Nanobody swaps against a DUF4145 domain-containing protein

The target was a DUF4145 domain-containing protein from Pseudomonadota: MTAEQRMQIYLSECALHVTVLDEGLAEARVWMPLSADTSIGKEMLRVFDQIAYRFAKLQDSMGEKVLPLILELAQETVPANATFTEKLNRLERIGAIPAADEWKRFRAIRNALAHEYPDDPELRASAINRFLGGAAKLSTLYKFVKAYVAEHFPDVDCKDEQKPGYPTG

The starting nanobody, numbered sequentially along its chain, was: EVQLQASGGGLVQPGGSLRLSCAASGITSPPNNMSWYRQAPGKQREVVATILSNGFIYYQDSVEGRFTISRDMAKNTVYLQMNSLKPEDTAVYFCNAVEKKRGIDPYWGQGTQVTVSS

Predicted starting complex, target first:
């Protein structure tokens, strides 16, 4: 399987997560911003949990699959023992991501969501608002990366749906 | 040799507007990415906005809705229209270009100072 074919598969997997993530963010927007007075009911929790799940899946697929593969497609020389931070700095340098530091913030948001929400209503509202903002930014970053791949590696088919049958091409 | 020339900075009051421009010369083909970055005193350089040759645009959250990036492909020039300026927008603004061809290394322009103070 060529690097271009692998990228097509990885972007298609990410697109499924982004579609659900964006739907969840649109649902959540009617509640935003949350305040200490906001009662968080079961429907809100289901939407937030769906967003959190898709955020994590998208970040994993981008960080483990899409972003490293860009370095391969660009023929960037990266040491075998390079840290992920070194890879992010290289990706920023070639313009594939706008800011390496933004990725670190996504990690912090994801880690904060691995625990229950704070008991303090004001801290809880702030944490959820920050999380929803971070999820929207990750969606935007994915779309930037997809546009970058389409422009810089035209042999990669960047369509949003997987059709049955043979690759065209 | 690729050279980038940035201009349009200045001193404005809060709520004011500025238009930055940056022309790329010595280029054999239009750059794939053109970007604006900024660096405030004592802070790290950060992206403000990026435009790809296929028209896709990225904005940093703090400027979205207030700043508009655009480019003239024929002149290899990128623009940043900055409206509703705030004191926190005070920085040296740099332009950057990434060329599709060999050496996916960015080219940087000289910075232009933007100062927003009452």
């Amino acid at each position: 399987m060529t690097a271009e074919q692998r990228m097509q598969i990885y972007l298609s997997e990410c697109a499924l997560h982004v579609t659900v993530l964006d739907e969840g963010l649109a649902e959540a927007r009617v509640w935003m911003p949350l305040s200490a007075d906001t009662s968080i009911g079961k429907e809100m929790l289901r939407v937030f949990d769906q967003i959190a799940y898709r955020f994590a899946k998208l970040q994993d697929s981008m960080g483990e699959k899409v972003l490293p593969l860009i370095l391969e497609l660009a023929q960037e020389t990266v040491p075998a023992n390079a840290t992920f931070t070194e890879k992010l700095n290289r990706l920023e340098r070639i313009g594939a991501i706008p800011a390496a530091d933004e990725w670190k913030r996504f990690r912090a948001i994801r880690n904060a969501l691995a625990h229950e929400y704070p008991d303090d209503p004001e801290l809880r509202a702030s944490a959820i608002n920050r999380f929803l903002g971070g999820a929207a930014k990750l969606s935007t970053l994915y779309k930037f990366v997809k546009a970058y791949v389409a422009e810089h590696f035209p042999d990669v088919d960047c369509k949003d749906e997987q059709k049955p049958g043979y690759p065209t091409g | 040799e690729v050279q980038l020339q940035a201009s349009g900075g200045g001193l404005v009051q809060p709520g004011g507007s500025l238009r930055l421009s940056c022309a790329a010369s010595g280029i054999t083909s239009p750059p794939n990415n053109m970007s604006w970055y900024r660096q405030a005193p004592g802070k790290q350089r950060e992206v403000v906005a990026t435009i790809l040759s296929n028209g896709f645009i990225y904005y940093q959250d703090s400027v979205e809705g207030r700043f508009t990036i655009s480019r003239d492909m024929a002149k290899n020039t990128v623009y940043l229209q900055m409206n509703s300026l705030k004191p926190e927008d005070t920085a040296v603004y740099f332009c950057n270009a990434v060329e599709k061809k060999r050496g996916i290394d960015p080219y940087w322009g000289q910075g232009t100072q933007v100062t927003v103070s009452s």

All structures and binding effects here were predicted rather than measured, and they may be mistaken.

1. The first candidate combined N54→W/V98→M, and the predicted effect was strongly negative. In the starting design, our first reference, CDR2 residue N54 hydrogen-bonded to the backbone of target A147 and lay against target E151, while V98 in CDR3 touched target I94. With both side chains enlarged, no reliable complex emerged, and this candidate could not show which swap was responsible.

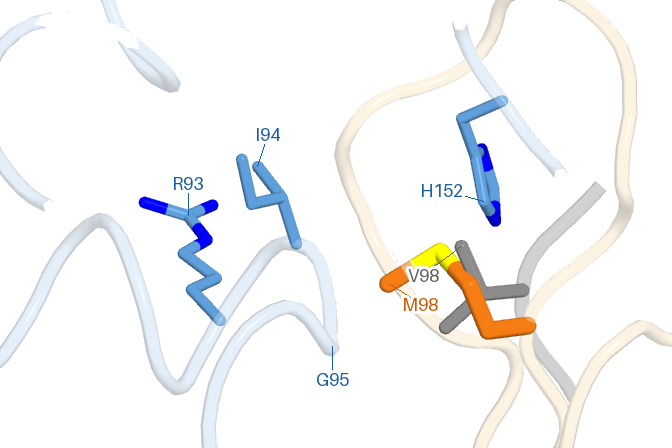
V98→M near target R93, I94, G95 and H152, with the old side chain gray, the new one orange and target residues blue. These views use one predicted model apiece and draw its polar contacts as dashes; the text goes by what most predictions agree on, which may be fewer bonds.

2. With N54→W alone, the modelled interface deteriorated sharply. Again the nanobody found no convincing placement, so this swap was sufficient for the loss and the effect of M98 remained unknown. Asparagine had sat close against the target helix carrying A147 and E151, where an indole ring probably had too little room.

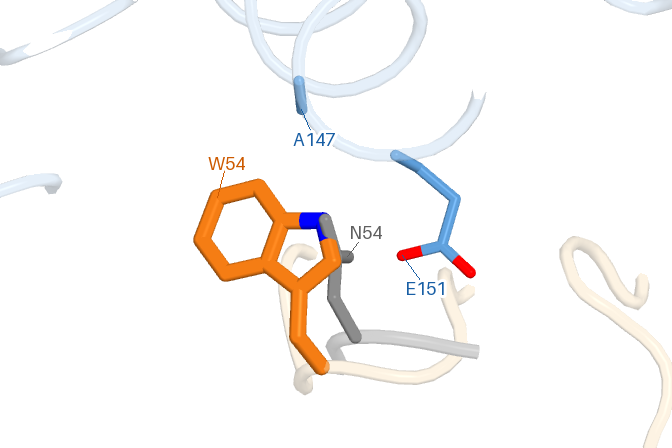
N54→W beside target A147 and E151.

3. K100→R in CDR3 made the modelled interaction stronger. Lysine had only grazed target E151 and H152, and arginine did the same while also brushing P154. Its broad guanidinium group may suit this polar edge, but such faint contacts did not really explain the gain. This candidate became the reference.

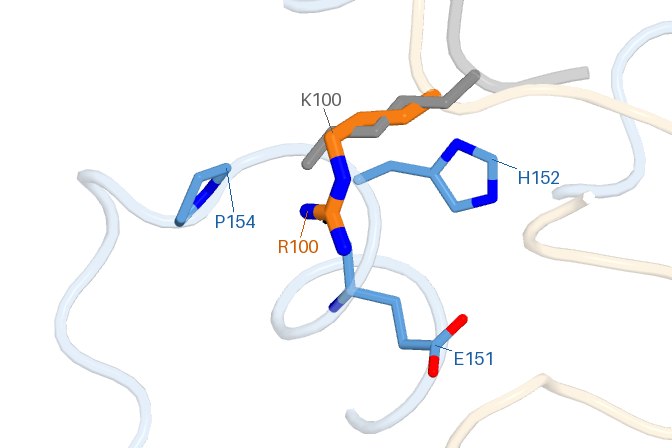
K100→R near target E151, H152 and P154.

4. For N33→V/R100→K, the predicted effect was essentially neutral. N33 in CDR1 had hydrogen-bonded to target H152 and the backbone of G95, and rested on Y148. Valine gave up those bonds but packed against G95 and Y148. The restored lysine leaned on target H152, which also gained a hydrogen bond from binder N32, while binder N54 lost its packing on target E151. Gains and losses may have cancelled, and the reference stayed.

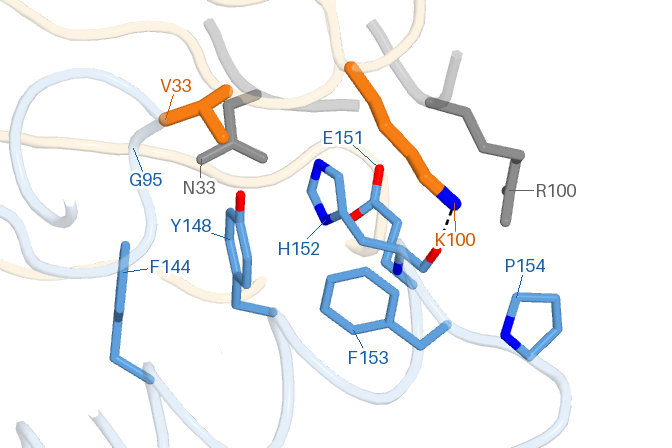
N33→V/R100→K with target G95, Y148, E151 and H152.

5. The modelled interaction got weaker with S53→N/V98→A. In CDR2, S53 had hydrogen-bonded to target E151 through both its backbone and its hydroxyl, whereas asparagine hardly reached it. Alanine, shorter than valine, kept only a glancing contact with target I94. Binder N33 also lost its bond to target H152, and binder N54 its packing on E151. Either swap could have loosened the fit, and neither was kept.

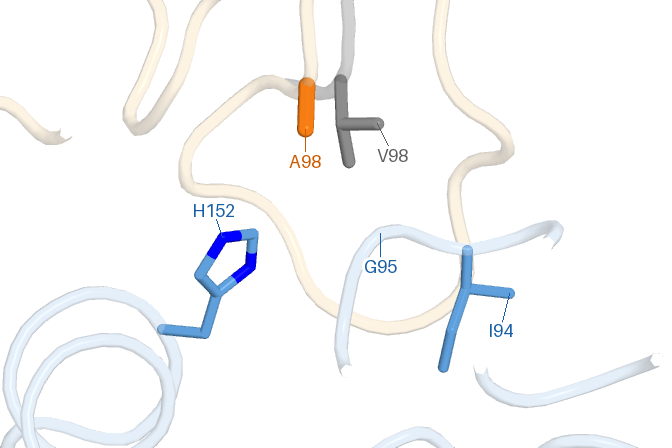
V98→A near target I94, G95 and H152.

6. Y58→N/Y59→F, both in CDR2, had a large negative predicted effect. Y58 had packed against target P98 and F144 and hydrogen-bonded to E102, while Y59 merely skimmed target K137. The candidate gave no trustworthy complex to inspect. Losing the ring at 58 seemed the likelier cause, since asparagine cannot cover the same nonpolar surface, but the swaps were not separated.

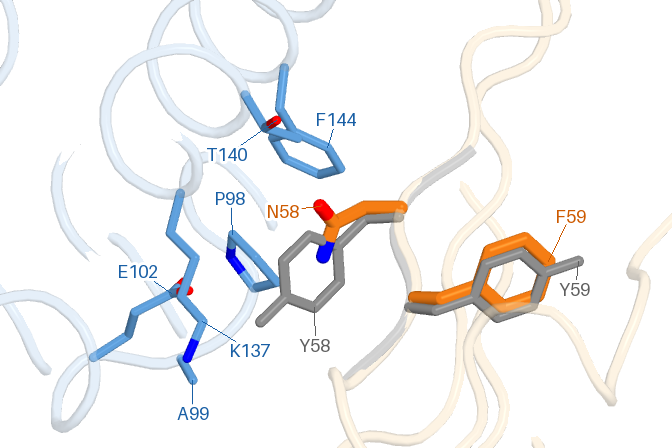
Y58→N/Y59→F with target P98, E102, K137 and F144.

7. After L52→V in CDR2, the modelled interface deteriorated badly. Leucine had lain on target F144 and A147, a hydrophobic patch on one helix face, and with valine the nanobody no longer settled into a dependable position. Valine is also hydrophobic, but it is shorter and branches next to the backbone, so reach and shape apparently mattered here.

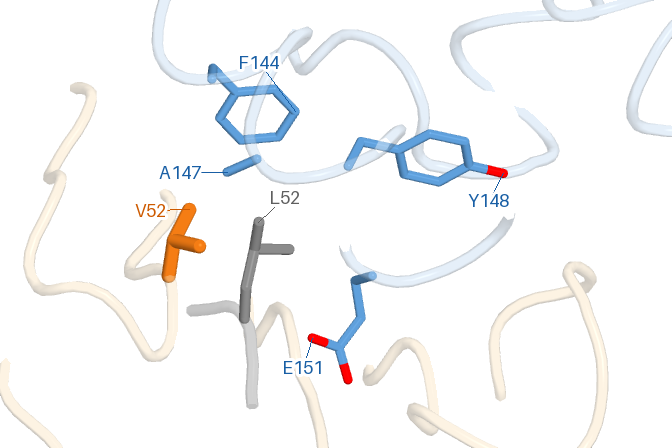
L52→V facing target F144, A147, Y148 and E151.

8. N32→M/F56→H left the modelled interaction much weaker. N32 in CDR1 had rested against target H152, and F56 in CDR2 had covered target K143, F144 and A147. No credible arrangement was found for the candidate. A polar imidazole may have suited that largely nonpolar surface poorly, although methionine at 32 could equally have been the trouble.

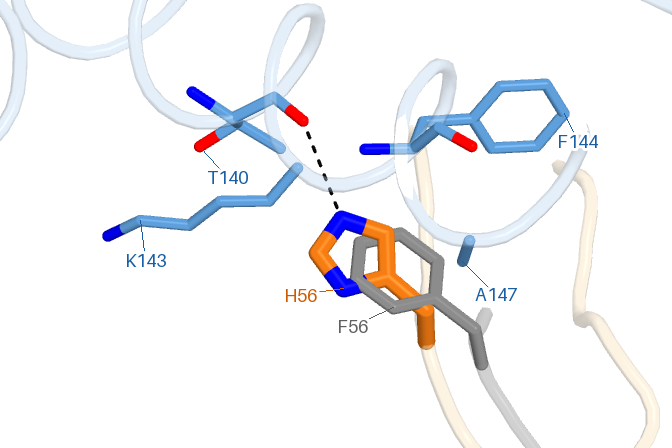
F56→H beside target T140, K143, F144 and A147.

9. The predicted effect of T50→N/N54→S, both in CDR2, was negative. Asparagine at 50 still touched target F144, as threonine had. Serine at 54 kept the packing and backbone hydrogen bond to target E151 and added a side-chain bond. Elsewhere, however, binder N33 lost its bond to target H152 and binder V98 slipped off target I94. The added bond evidently did not compensate, and an amide against F144 may have been a poor match.

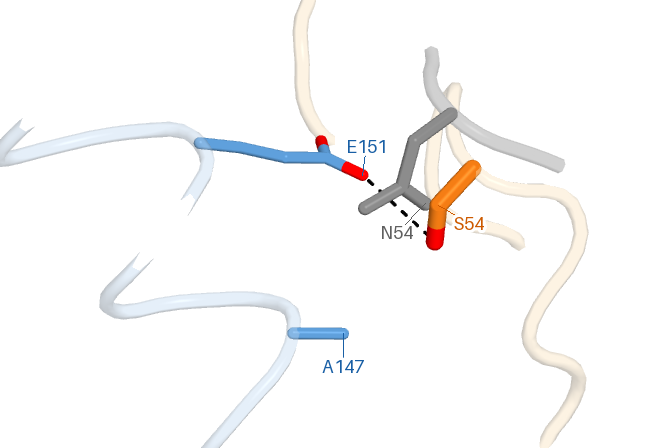
N54→S beside target A147 and E151.

10. With N54→G/F56→V, the modelled interface improved greatly. Glycine gave up side-chain packing on target E151 but retained the backbone hydrogen bond. Valine stayed on target F144 and A147 while releasing K143. Meanwhile binder Y58 gained contacts with target K137, T140 and L141, which suggested that a slimmer CDR2 could settle closer to the helix. The credit belonged to the pair, and both swaps entered the new reference.

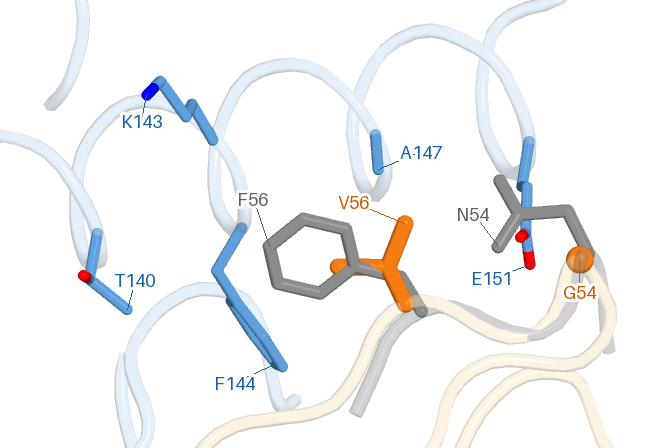
N54→G/F56→V along target K143, F144, A147 and E151.

11. V98→S/D105→E in CDR3 weakened the modelled interaction considerably. V98 had lightly touched target I94, G95 and H152, and serine grazed only H152. Glutamate preserved the aspartate's salt bridge to target R93 and added packing there. Binder R100 gained contact with target E151, and binder R102 a salt bridge to target E4, but binder N33 lost its hold on target G95, Y148 and H152. The new peripheral contacts apparently could not repay that loss.

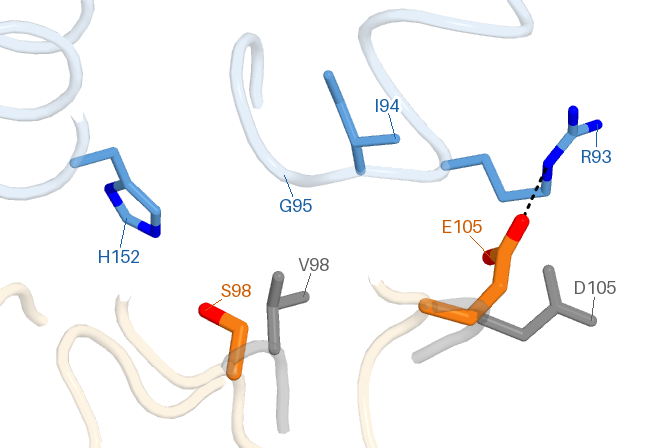
V98→S/D105→E near target R93, I94, G95 and H152.

12. Shortening a CDR3 side chain with I104→V left the modelled interface about the same. Although I104 had touched target I94 in the starting design, it had no persistent contact in this reference, and valine made none either. Removing one carbon there plausibly cost little. The reference kept isoleucine.

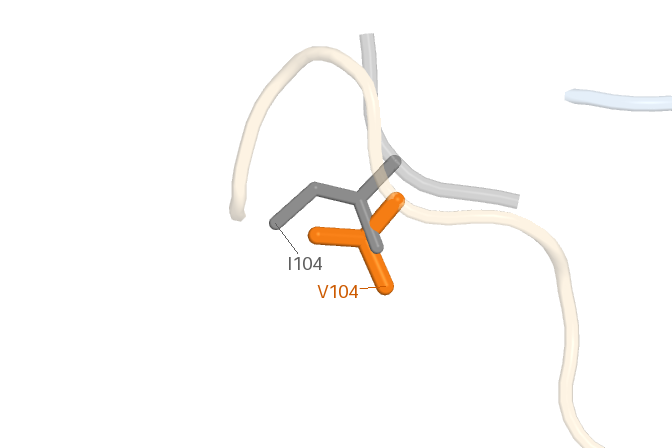
I104→V, with no target residue close enough to be drawn.

13. For G54→L/G103→L, the predicted effect was heavily negative. Leucine at 54 kept the backbone bond to target E151 and packed against it, while leucine at 103 in CDR3 turned a faint approach to target A74 and E76 into packing on A74 and Q75. Binder V47 also reached target A99. Yet binder Y58 lost target K137, T140 and L141, the contacts gained in candidate 10. Bulk at 54 may have lifted CDR2 away, though losing glycine's flexibility at 103 could also have contributed.

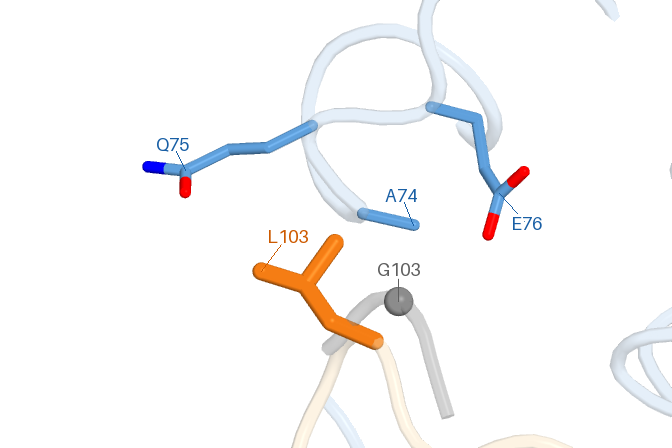
G103→L near target A74, Q75 and E76.

14. N33→I on its own weakened the modelled interaction. Isoleucine packed against target G95, Y148 and H152 but could not reproduce asparagine's hydrogen bonds. Binder V47 picked up target A99, while binder L52 lost target Y148 and binder S53 lost its backbone bond to E151. Since valine had been tolerated in candidate 4, albeit in another background, the larger side chain disturbing CDR2 seemed a better explanation than the missing bonds alone.

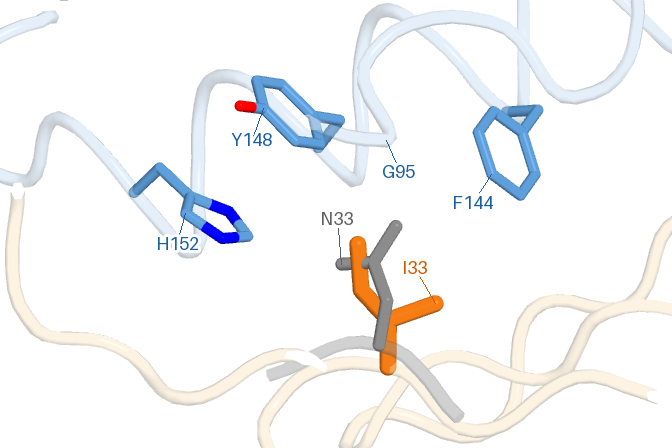
N33→I among target G95, F144, Y148 and H152.

15. The modelled interface deteriorated with N33→D/T50→I. Aspartate kept the hydrogen bond to target H152, but lost the G95 bond and Y148 packing and placed a negative charge near target E151. Isoleucine at 50 added target P98 to the existing F144 contact, while binder Y58 withdrew from target K137, T140 and L141. Charge repulsion was a plausible cause, as was crowding at 50. The reference was unchanged.

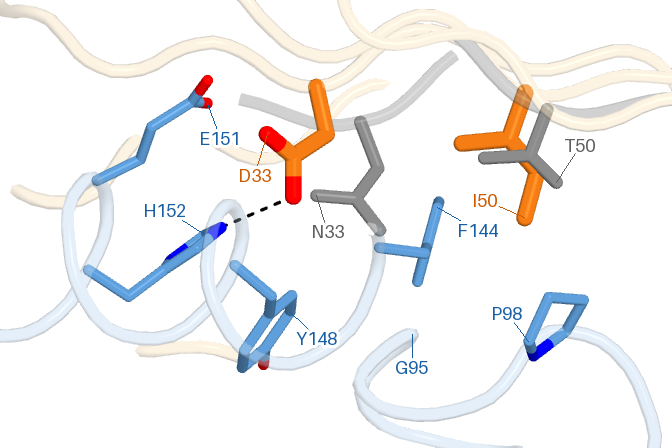
N33→D/T50→I with target G95, P98, F144, Y148, E151 and H152.

16. L52→I/Y58→R had a strongly negative predicted effect. L52 had covered target F144, A147 and Y148, and Y58 had spread across target P98, K137, T140, L141 and F144 while bonding to E102. No reliable complex survived the change. Isoleucine shares the early branching of the valine in candidate 7, and arginine replaced an aromatic ring with a positive charge, so both swaps were suspect.

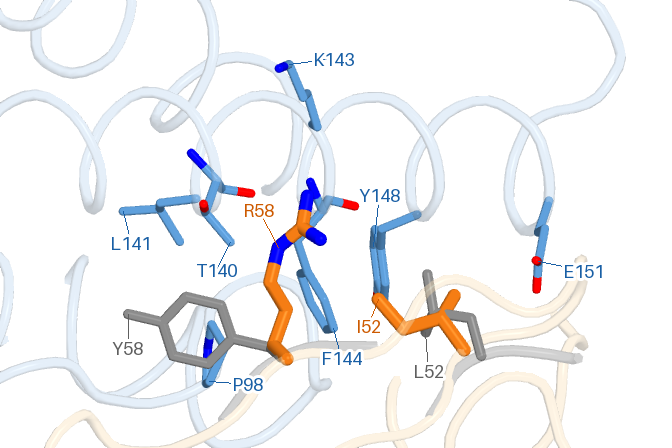
L52→I/Y58→R laid onto the earlier design's pose, with target P98, T140, L141, F144 and Y148.

17. With Y58→W, the modelled interaction got stronger. Tryptophan retained the packing on target P98, E102 and F144 and the hydrogen bond to E102, and added A99 while giving up K137, T140 and L141. Binder V47 gained target A99, binder L52 gained target E151, and binder R102 left target Q75. The indole probably suited the site by offering a broader nonpolar face while still donating a hydrogen bond. This became the reference.

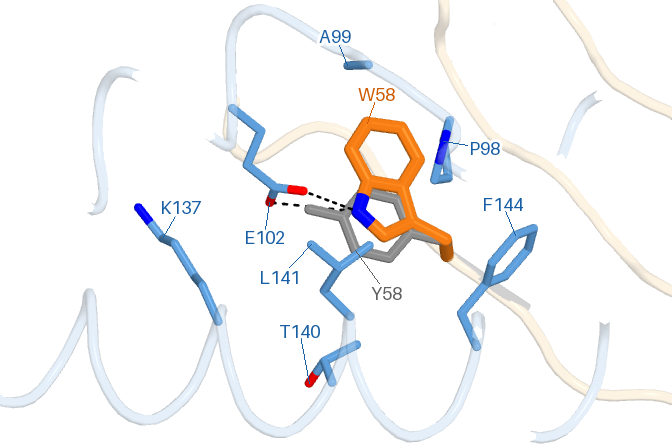
Y58→W with target P98, A99, E102, K137 and F144.

18. The predicted effect of V98→I/P106→H in CDR3 was positive. Isoleucine, like valine, made only light contacts, now with target R93, I94 and G95. Proline had just brushed target R93, whereas histidine hydrogen-bonded to its backbone. Binder T50 gained target P98, although binder N33 lost target Y148 and H152 and binder L52 lost E151. The new bond may have helped anchor CDR3, but neither swap was tested alone. Both were kept.

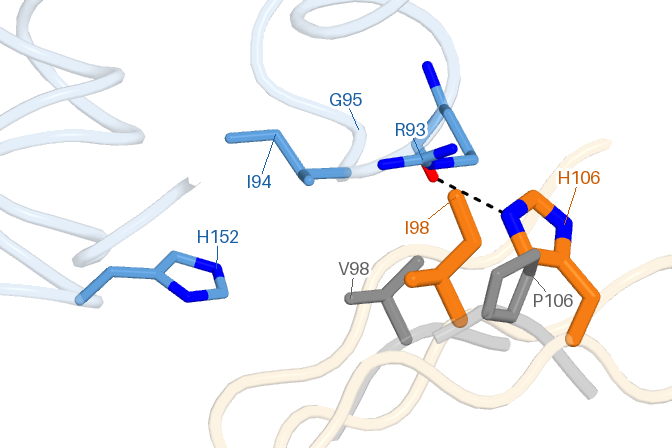
V98→I/P106→H near target R93, I94, G95 and H152.

Candidate 18 was the best design overall, carrying N54→G/F56→V/Y58→W/V98→I/K100→R/P106→H. Its modelled interaction was much stronger than that of the start, and its interface was predicted with confidence.

The final sequence was: EVQLQASGGGLVQPGGSLRLSCAASGITSPPNNMSWYRQAPGKQREVVATILSGGVIWYQDSVEGRFTISRDMAKNTVYLQMNSLKPEDTAVYFCNAIERKRGIDHYWGQGTQVTVSS

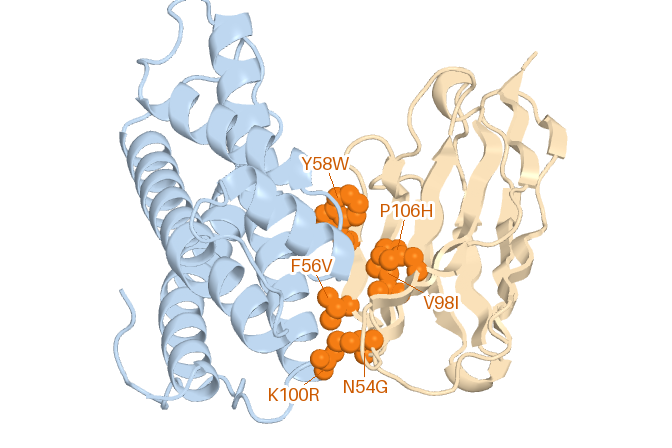
The whole final complex, with the target pale blue, the binder pale orange and side chains that differ from the start as orange spheres.

What the predictions favored against this target was, above all, a close-fitting CDR2 over target F144, A147, Y148 and neighboring P98. That meant leucine at binder 52, a compact threonine at 50, and an aromatic hydrogen-bond donor at 58, with tryptophan preferred, to cover P98 and reach E102. Glycine at 54 and valine at 56 were favored as a pair, with the backbones of binder S53 and G54 bonding to target E151.

Around that core, the favored design used binder N33 to bond to the backbone of target G95, and arginine at 100 to engage target H152. Isoleucine at 98 came together with histidine at 106, which bonded to the backbone of target R93. The framework's acidic D61 and E64 paired with target K137, and D61 also with target R105, though neither was varied.

The predictions argued most directly against tryptophan at binder 54, valine at 52 and isoleucine at 33. Paired swaps also cautioned against leucine at 54, nonaromatic residues at 58, shrinking 98, and an acid at 33 near target E151. Extra contacts at the rim were not favored when they came with a poorer fit of CDR1 or CDR2.